Recognition of Csm2 by a helical minibinder

A tyrosine projects from a helix of Csm2, a CRISPR system Cms protein from Betaproteobacteria, on a face that mixes nonpolar side chains with lysine and arginine. Every structure described here, and every effect on binding, comes from computational prediction rather than measurement.

The target sequence is: MAQAPFQQGRQREESPDKIVSETIKENVKKLKFGEEIIPADLFDSVAKSVADELNKAKDKFNKPTQIRRFYDELVGWQQRIKGDNDDERKAEFEKYNAFIRMMNAKVAYAKGRELVDANFEYWFTAANKATTSAKALDHFRLHFEAVLGFLKGMRN

The 88-residue minibinder starts as: NLRKRLRKLEKSVRKKFPNSGGKNSELFRLMFEFVKNFIRFVREIEDDDDYDDDDGDGDDDDDFEEKTIKYIRENMQSMFKKFLKKKQ

In silico complex, binder last:
Amino acid sequence: MAQAPFQQGRQREESPDKIVSETIKENVKKLKFGEEIIPADLFDSVAKSVADELNKAKDKFNKPTQIRRFYDELVGWQQRIKGDNDDERKAEFEKYNAFIRMMNAKVAYAKGRELVDANFEYWFTAANKATTSAKALDHFRLHFEAVLGFLKGMRN
Amino acid sequence: NLRKRLRKLEKSVRKKFPNSGGKNSELFRLMFEFVKNFIRFVREIEDDDDYDDDDGDGDDDDDFEEKTIKYIRENMQSMFKKFLKKKQ
């Protein structure tokens, strides 16, 4: 149904892989990482909703193996953050924050190479923007892990 | 094309901070590591799937590659400016 109106040949209408769904736009508003109490929904219903939207793309887009590359890199940055208390972890996060943000460049490249769709780029970029502390990074990793888990179940 | 531009960026960072081994070398090592890892990421995509070689033969509108390198350059410039301000 949503496919038919998008064949007029401008970038907004080129193909569904270049369109950000309203559901993704609503889901990213819920990404409240780093708070003392966060909704369990981020690791269940919200993550599943994100995975549902990623799964709507053609099979060549958003393959779990391609998305795992980004998850593994995020884990790699997260694992560099050492510390036994909040102050130490804050200082460590500040060291790596800009490089975590620059993962957005790799996502943009993968989207341009048609490995991931616009929904993945929008979601990842919003989640990365919400990652403003070591605790937020921990939450992003867990949310991302849940999204991957649901997506793998849907695609296999 | 993106690999070539990324290698130019790597060399530019190295030239701008030739004494990085002695001071604040961790920031510059992380920058070099990031660029090297990005070059490897691009290479693995290109080597795994030669499908895009025809699209990237240089005759194409490479908008996404230009946007990608611009984004990286702007972020690294921002990090350098913040670093320089803190080093008073």

Binder helices 2 and 3 cover the site, from target F99 and M102, across A105 and K106, to the tyrosine, Y109. All substitutions are in the binder, and each trial is compared with the baseline, the best design so far.

Trial 1 is F34->L/Y71->L. Binder F34 touches target F99 and M102; binder Y71 touches target M102, N104 and A105 and hydrogen-bonds to the R101 backbone. The variant ranks better and becomes the baseline. L34 adds target A98, while L71 keeps only target A105. The binder shifts, its N37 gaining a hydrogen bond to target K106 as its L27 and M31 leave target F99. Smaller side chains may let the helices settle differently, though neither substitution is isolated.

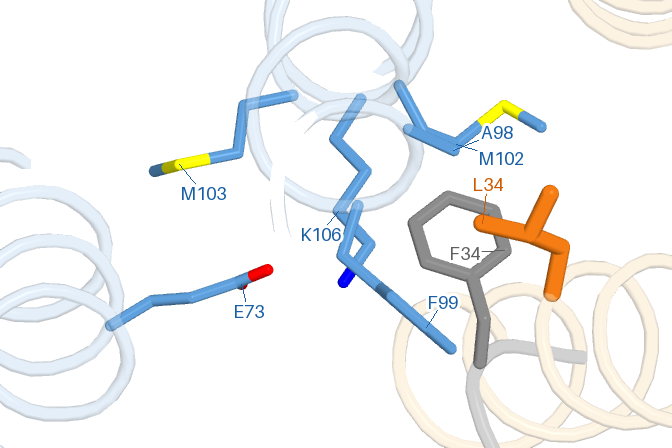
F34->L, with the old side chain gray, the new one orange, and target residues including A98, F99 and M102 blue. Throughout, dashed lines are the polar contacts of just the one model drawn; only those that persist from model to model count as bonds in the text.

Trial 2 is F38->V/D49->E/I72->R. Binder F38 lies against target M102, A105 and K106, D49 pairs with target R113, and I72 touches target M102. The result ranks far worse. No reliable pose emerges, but lost nonpolar bulk and a charge beside methionine are plausible causes.

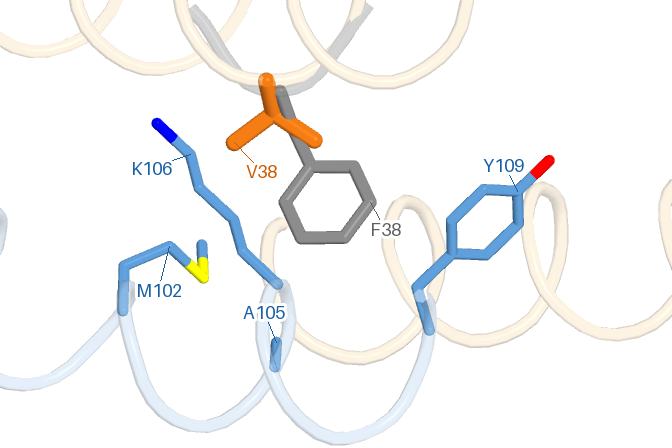
F38->V beside target M102, A105, K106 and Y109.

Trial 3, D52->I/E65->N, alters residues without lasting target contacts. It comes out behind in the prediction. Neither replacement engages the target, and binder K82 loses a salt bridge to target E94, so the effect appears indirect.

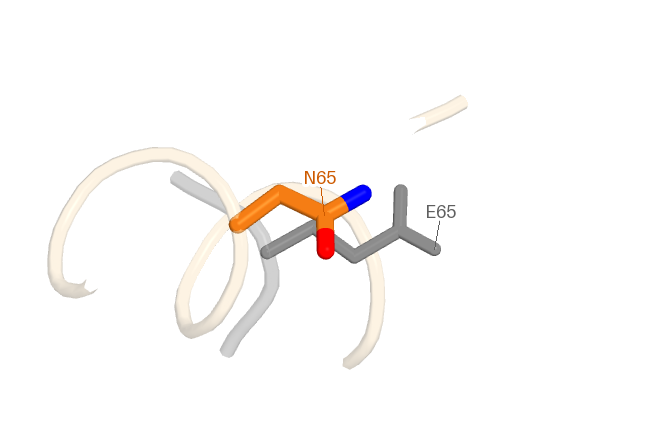
E65->N, with no target residue near enough to draw.

Trial 4 is L30->F/E33->T/D60->F. Binder L30 and E33 rest on target F99, and D60 grazes target K18. The combination is expected to reduce affinity. F30 and T33 still meet target F99 and F60 finds no steady partner, which leaves the loss largely unexplained.

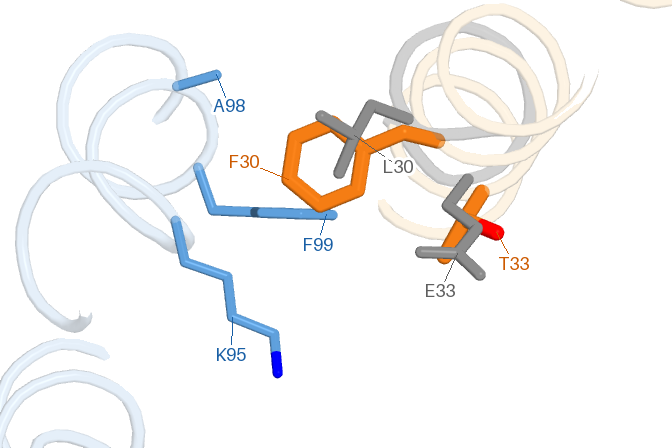
L30->F/E33->T near target K95, A98 and F99.

Trial 5, F38->M/F41->L, replaces two rings on helix 2: F38, over target M102, A105 and K106, and F41, among target R69, F70, K106 and Y109. This design is predicted to bind worse. M38 touches target K106 and Y109, while L41 loses target F70 and Y109. Leucine probably cannot span these aromatic neighbors as phenylalanine does.

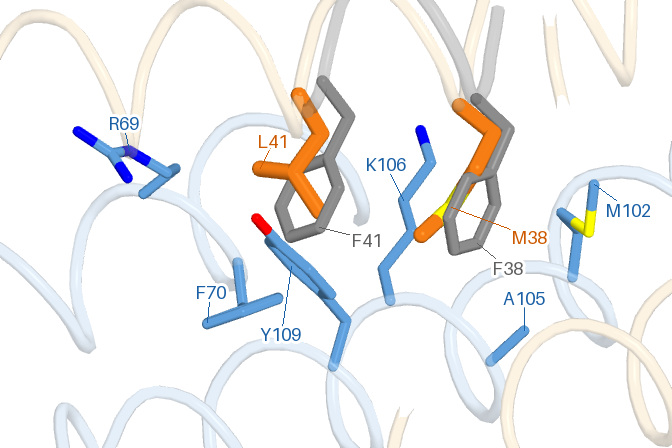
F38->M/F41->L with target R69, F70, K106 and Y109.

Trial 6 is F41->M/D49->E/F64->H. Besides the F41 cluster and the D49 bridge to target R113, it involves F64, which covers target Y109, G112 and R113. It falls far behind in the prediction. E49 keeps the bridge, but M41 loses target R69 and Y109, and H64 loses target R113. The missing ring at 41 is again a suspect.

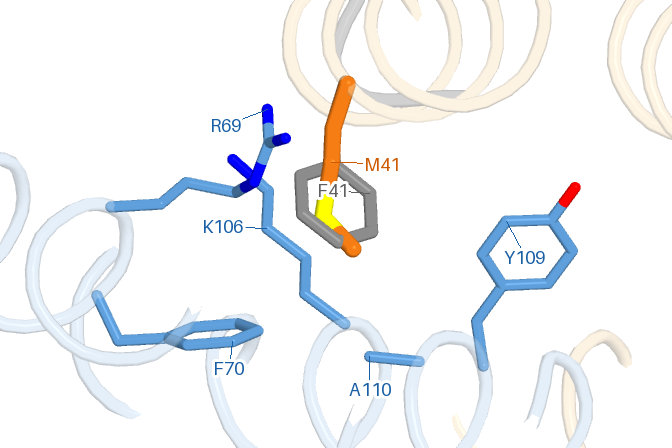
F41->M amid target R69, F70, K106 and Y109.

Trial 7, F41->R/E44->Y, changes the same ring next to target F70 and removes a glutamate paired with target R69. A large reduction in affinity is expected. The binder cannot be placed with confidence; a cation between target R69 and K106, with a nearby acid gone, would plausibly be repelled.

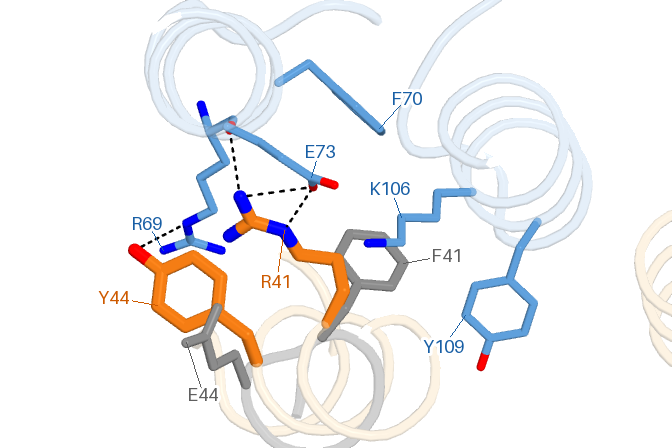
F41->R/E44->Y beside target R69, F70, E73 and K106.

Trial 8 is F38->M/D49->Y/T68->V. Binder F38 contacts target M102, A105 and K106, D49 bridges to target R113, and T68 touches target Y109. The variant is predicted to bind better, and all three substitutions enter the baseline. M38 retains target A105 and K106, Y49 hydrogen-bonds to target Q66 and leans on target L115, and V68 adds target A108. Valine replaces threonine's hydroxyl with a methyl, which may suit that nonpolar patch, but the credit cannot be divided.

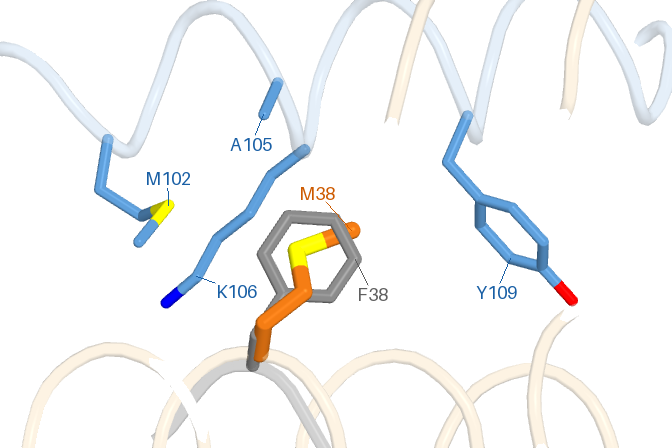
F38->M against target M102, A105, K106 and Y109.

Trial 9 is E44->Q/V68->M. Binder E44 now only brushes target R69, and V68 sits on target A108 and Y109. The pair ranks far worse. Q44 remains marginal, while M68 trades target A108 for A105. The longer side chain may fit poorly, although the lost negative charge could also matter.

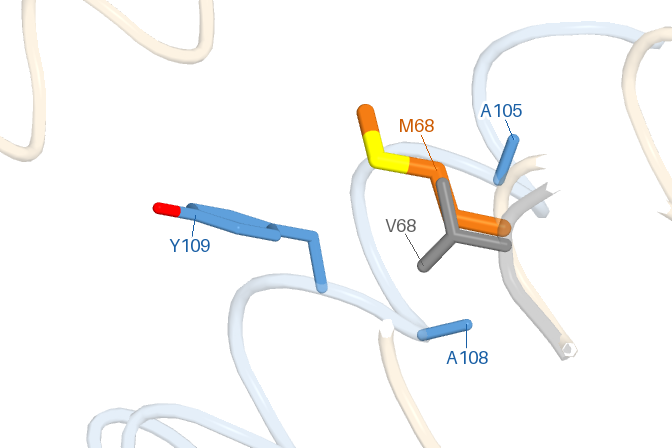
V68->M by target A105, A108 and Y109.

Trial 10, D48->E/D59->E/D60->E, lengthens three acids, of which only D48 has a steady partner, target R69. Predicted binding is essentially unchanged. E48 preserves the salt bridge, suggesting that either length serves.

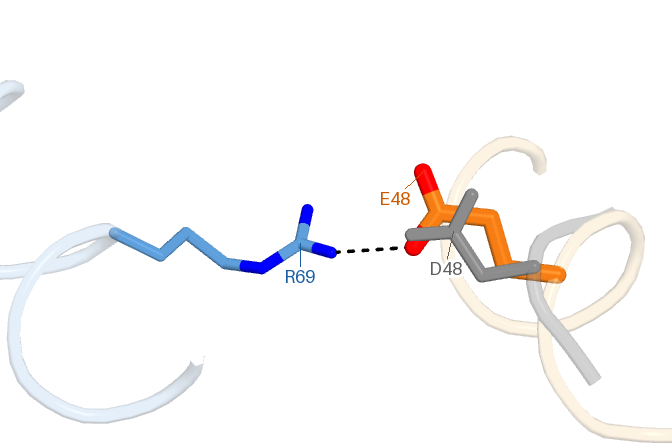
D48->E opposite target R69.

Trial 11 is L34->A/F41->Y/I72->Y. Binder L34 covers target A98, F99 and M102, F41 occupies its cluster, and I72 meets target M102. The design ranks worse. A34 scarcely reaches target F99, Y41 loses target F70, and Y72 adds target A105; binder D48 also loses its salt bridge. Thinner packing at 34 or the added hydroxyl at 41 may be responsible.

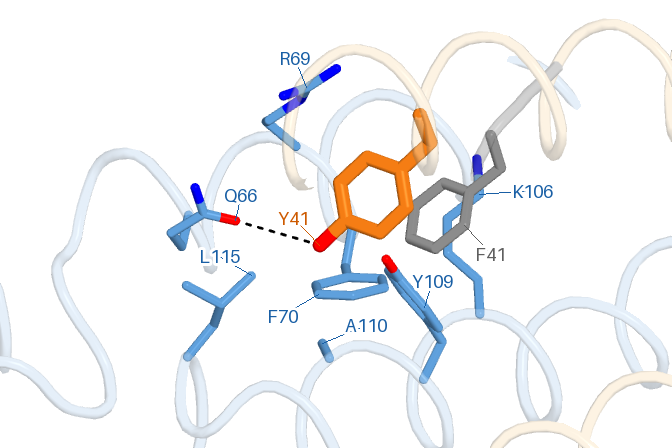
F41->Y among target R69, F70, K106 and Y109.

Trial 12, S12->E/G56->M, changes helix 1 and loop residues that lack steady target contacts. It comes out about level in the prediction. E12 stays unengaged and M56 reaches target R113, a contact that may be worth little from a presumably mobile loop.

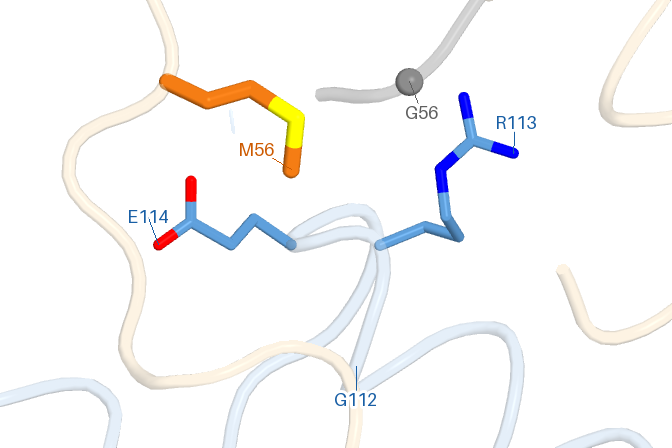
G56->M near target G112, R113 and E114, with the old binder overlaid on the new pose.

Trial 13 is M38->D/F64->S/V68->Y. Binder M38 lies on target A105 and K106, while F64 and V68 both adjoin target Y109. Binding is predicted to be far worse. There is no dependable pose to inspect, but burying an acid at 38 and crowding position 68 could each be costly.

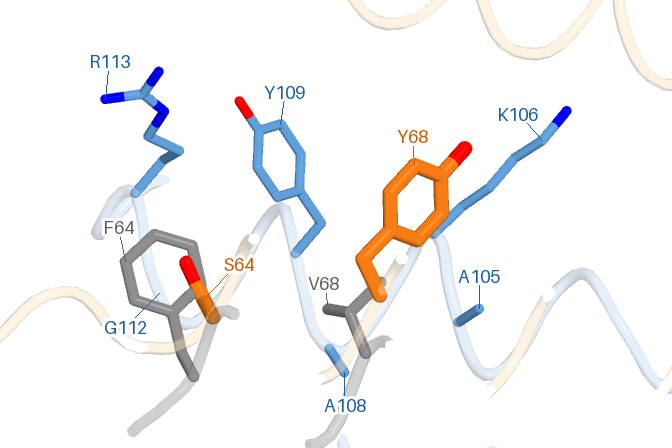
F64->S/V68->Y with target A108, Y109 and G112.

Trial 14 is N37->Q/I45->P/L71->F. Binder N37 touches target F99 and hydrogen-bonds to target K106, I45 contacts target R69, Y109 and L115, and L71 meets target A105. The variant ranks far worse. Its placement is uncertain; proline may disrupt helix 2, though the other substitutions could contribute.

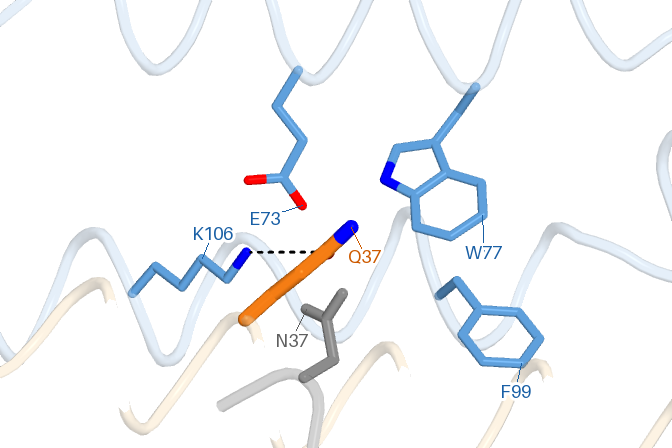
N37->Q near target E73, W77, F99 and K106.

Trial 15 is L34->E/F64->V. Binder L34 rests on target A98, F99 and M102, and F64 on target Y109 and G112. The pair is expected to reduce affinity sharply. E34 loses target A98, whereas V64 keeps the same partners. A carboxylate on a nonpolar patch is the likelier liability.

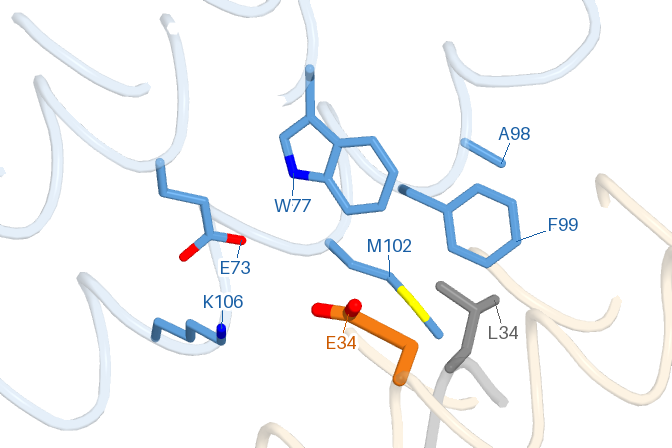
L34->E beside target A98, F99 and M102.

Trial 16, D53->A/D55->G, removes loop acids with no regular target partner. It ranks about the same. The replacements are equally detached, so these charges seem dispensable.

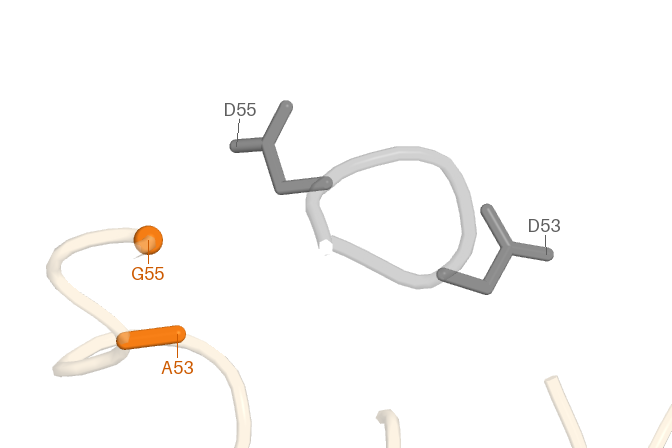
D53->A/D55->G, with the old binder overlaid on the new pose and no target residue within range.

Trial 17, G58->P/D59->E, also alters loop residues without persistent contacts. Expected affinity hardly moves. Neither new residue engages the target, and a loop probably accommodates proline more easily than a helix.

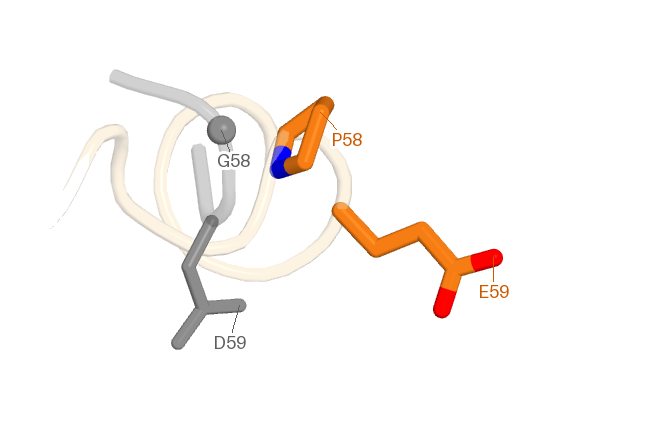
G58->P/D59->E, with the old binder superimposed on the new pose and no target residue close enough to show.

Trial 18 is E46->D/Y49->N/F64->A. Binder E46 skims target Y109 and R113, Y49 engages target Q66 and L115, and F64 covers target Y109 and G112. The design ranks roughly level with the baseline, which stays. D46 hydrogen-bonds to target Y109 and forms a salt bridge with target R113, N49 keeps tyrosine's partners, and A64 merely grazes target G112. Either the new polar contacts offset the lost ring, or that ring matters less than its size suggests.

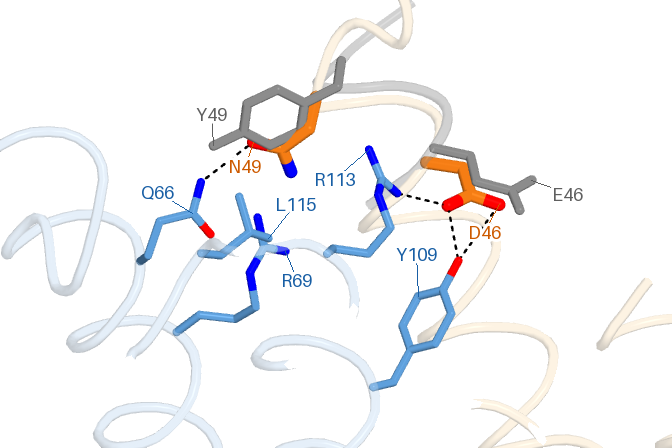
E46->D/Y49->N with target Q66, Y109, R113 and L115.

The best design comes from trial 8, carries F34->L/F38->M/D49->Y/T68->V/Y71->L, and ranks far better than the start, with a confidently predicted interface. Its sequence is: NLRKRLRKLEKSVRKKFPNSGGKNSELFRLMFELVKNMIRFVREIEDDYDYDDDDGDGDDDDDFEEKVIKLIRENMQSMFKKFLKKKQ

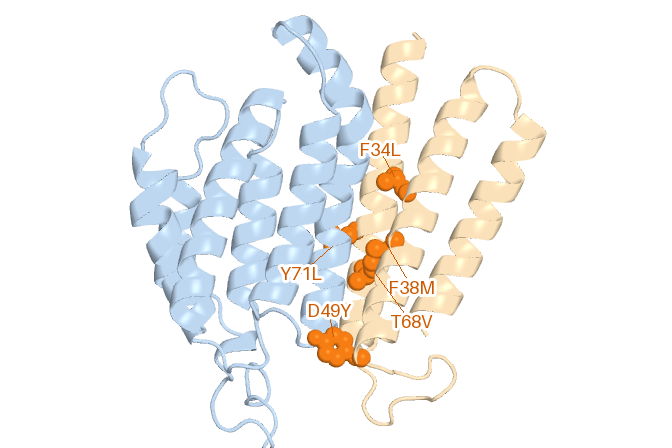
The final complex, with the target pale blue, the binder pale orange, and side chains that differ from the start as orange spheres.

The predictions favor a nonpolar binder face of moderate bulk: leucine at 34 on target A98, F99 and M102, methionine at 38 and leucine at 71 over target A105, and valine at 68 against target A108 and Y109. They favor keeping binder F41 between target F70 and Y109, supported by binder I45. Polar contacts border this face, from binder N37 to target K106, an acid at 48 to target R69, and a hydrogen-bonding residue at 49 to target Q66. Binder F64 is replaceable in at least one setting, and substitutions confined to the loop change little.

Because the substitutions come in groups, the cautions are inferences. The predictions disfavor charges at binder positions 34, 38 and 41, other replacements for F41, bulky residues at 68, and proline within helix 2.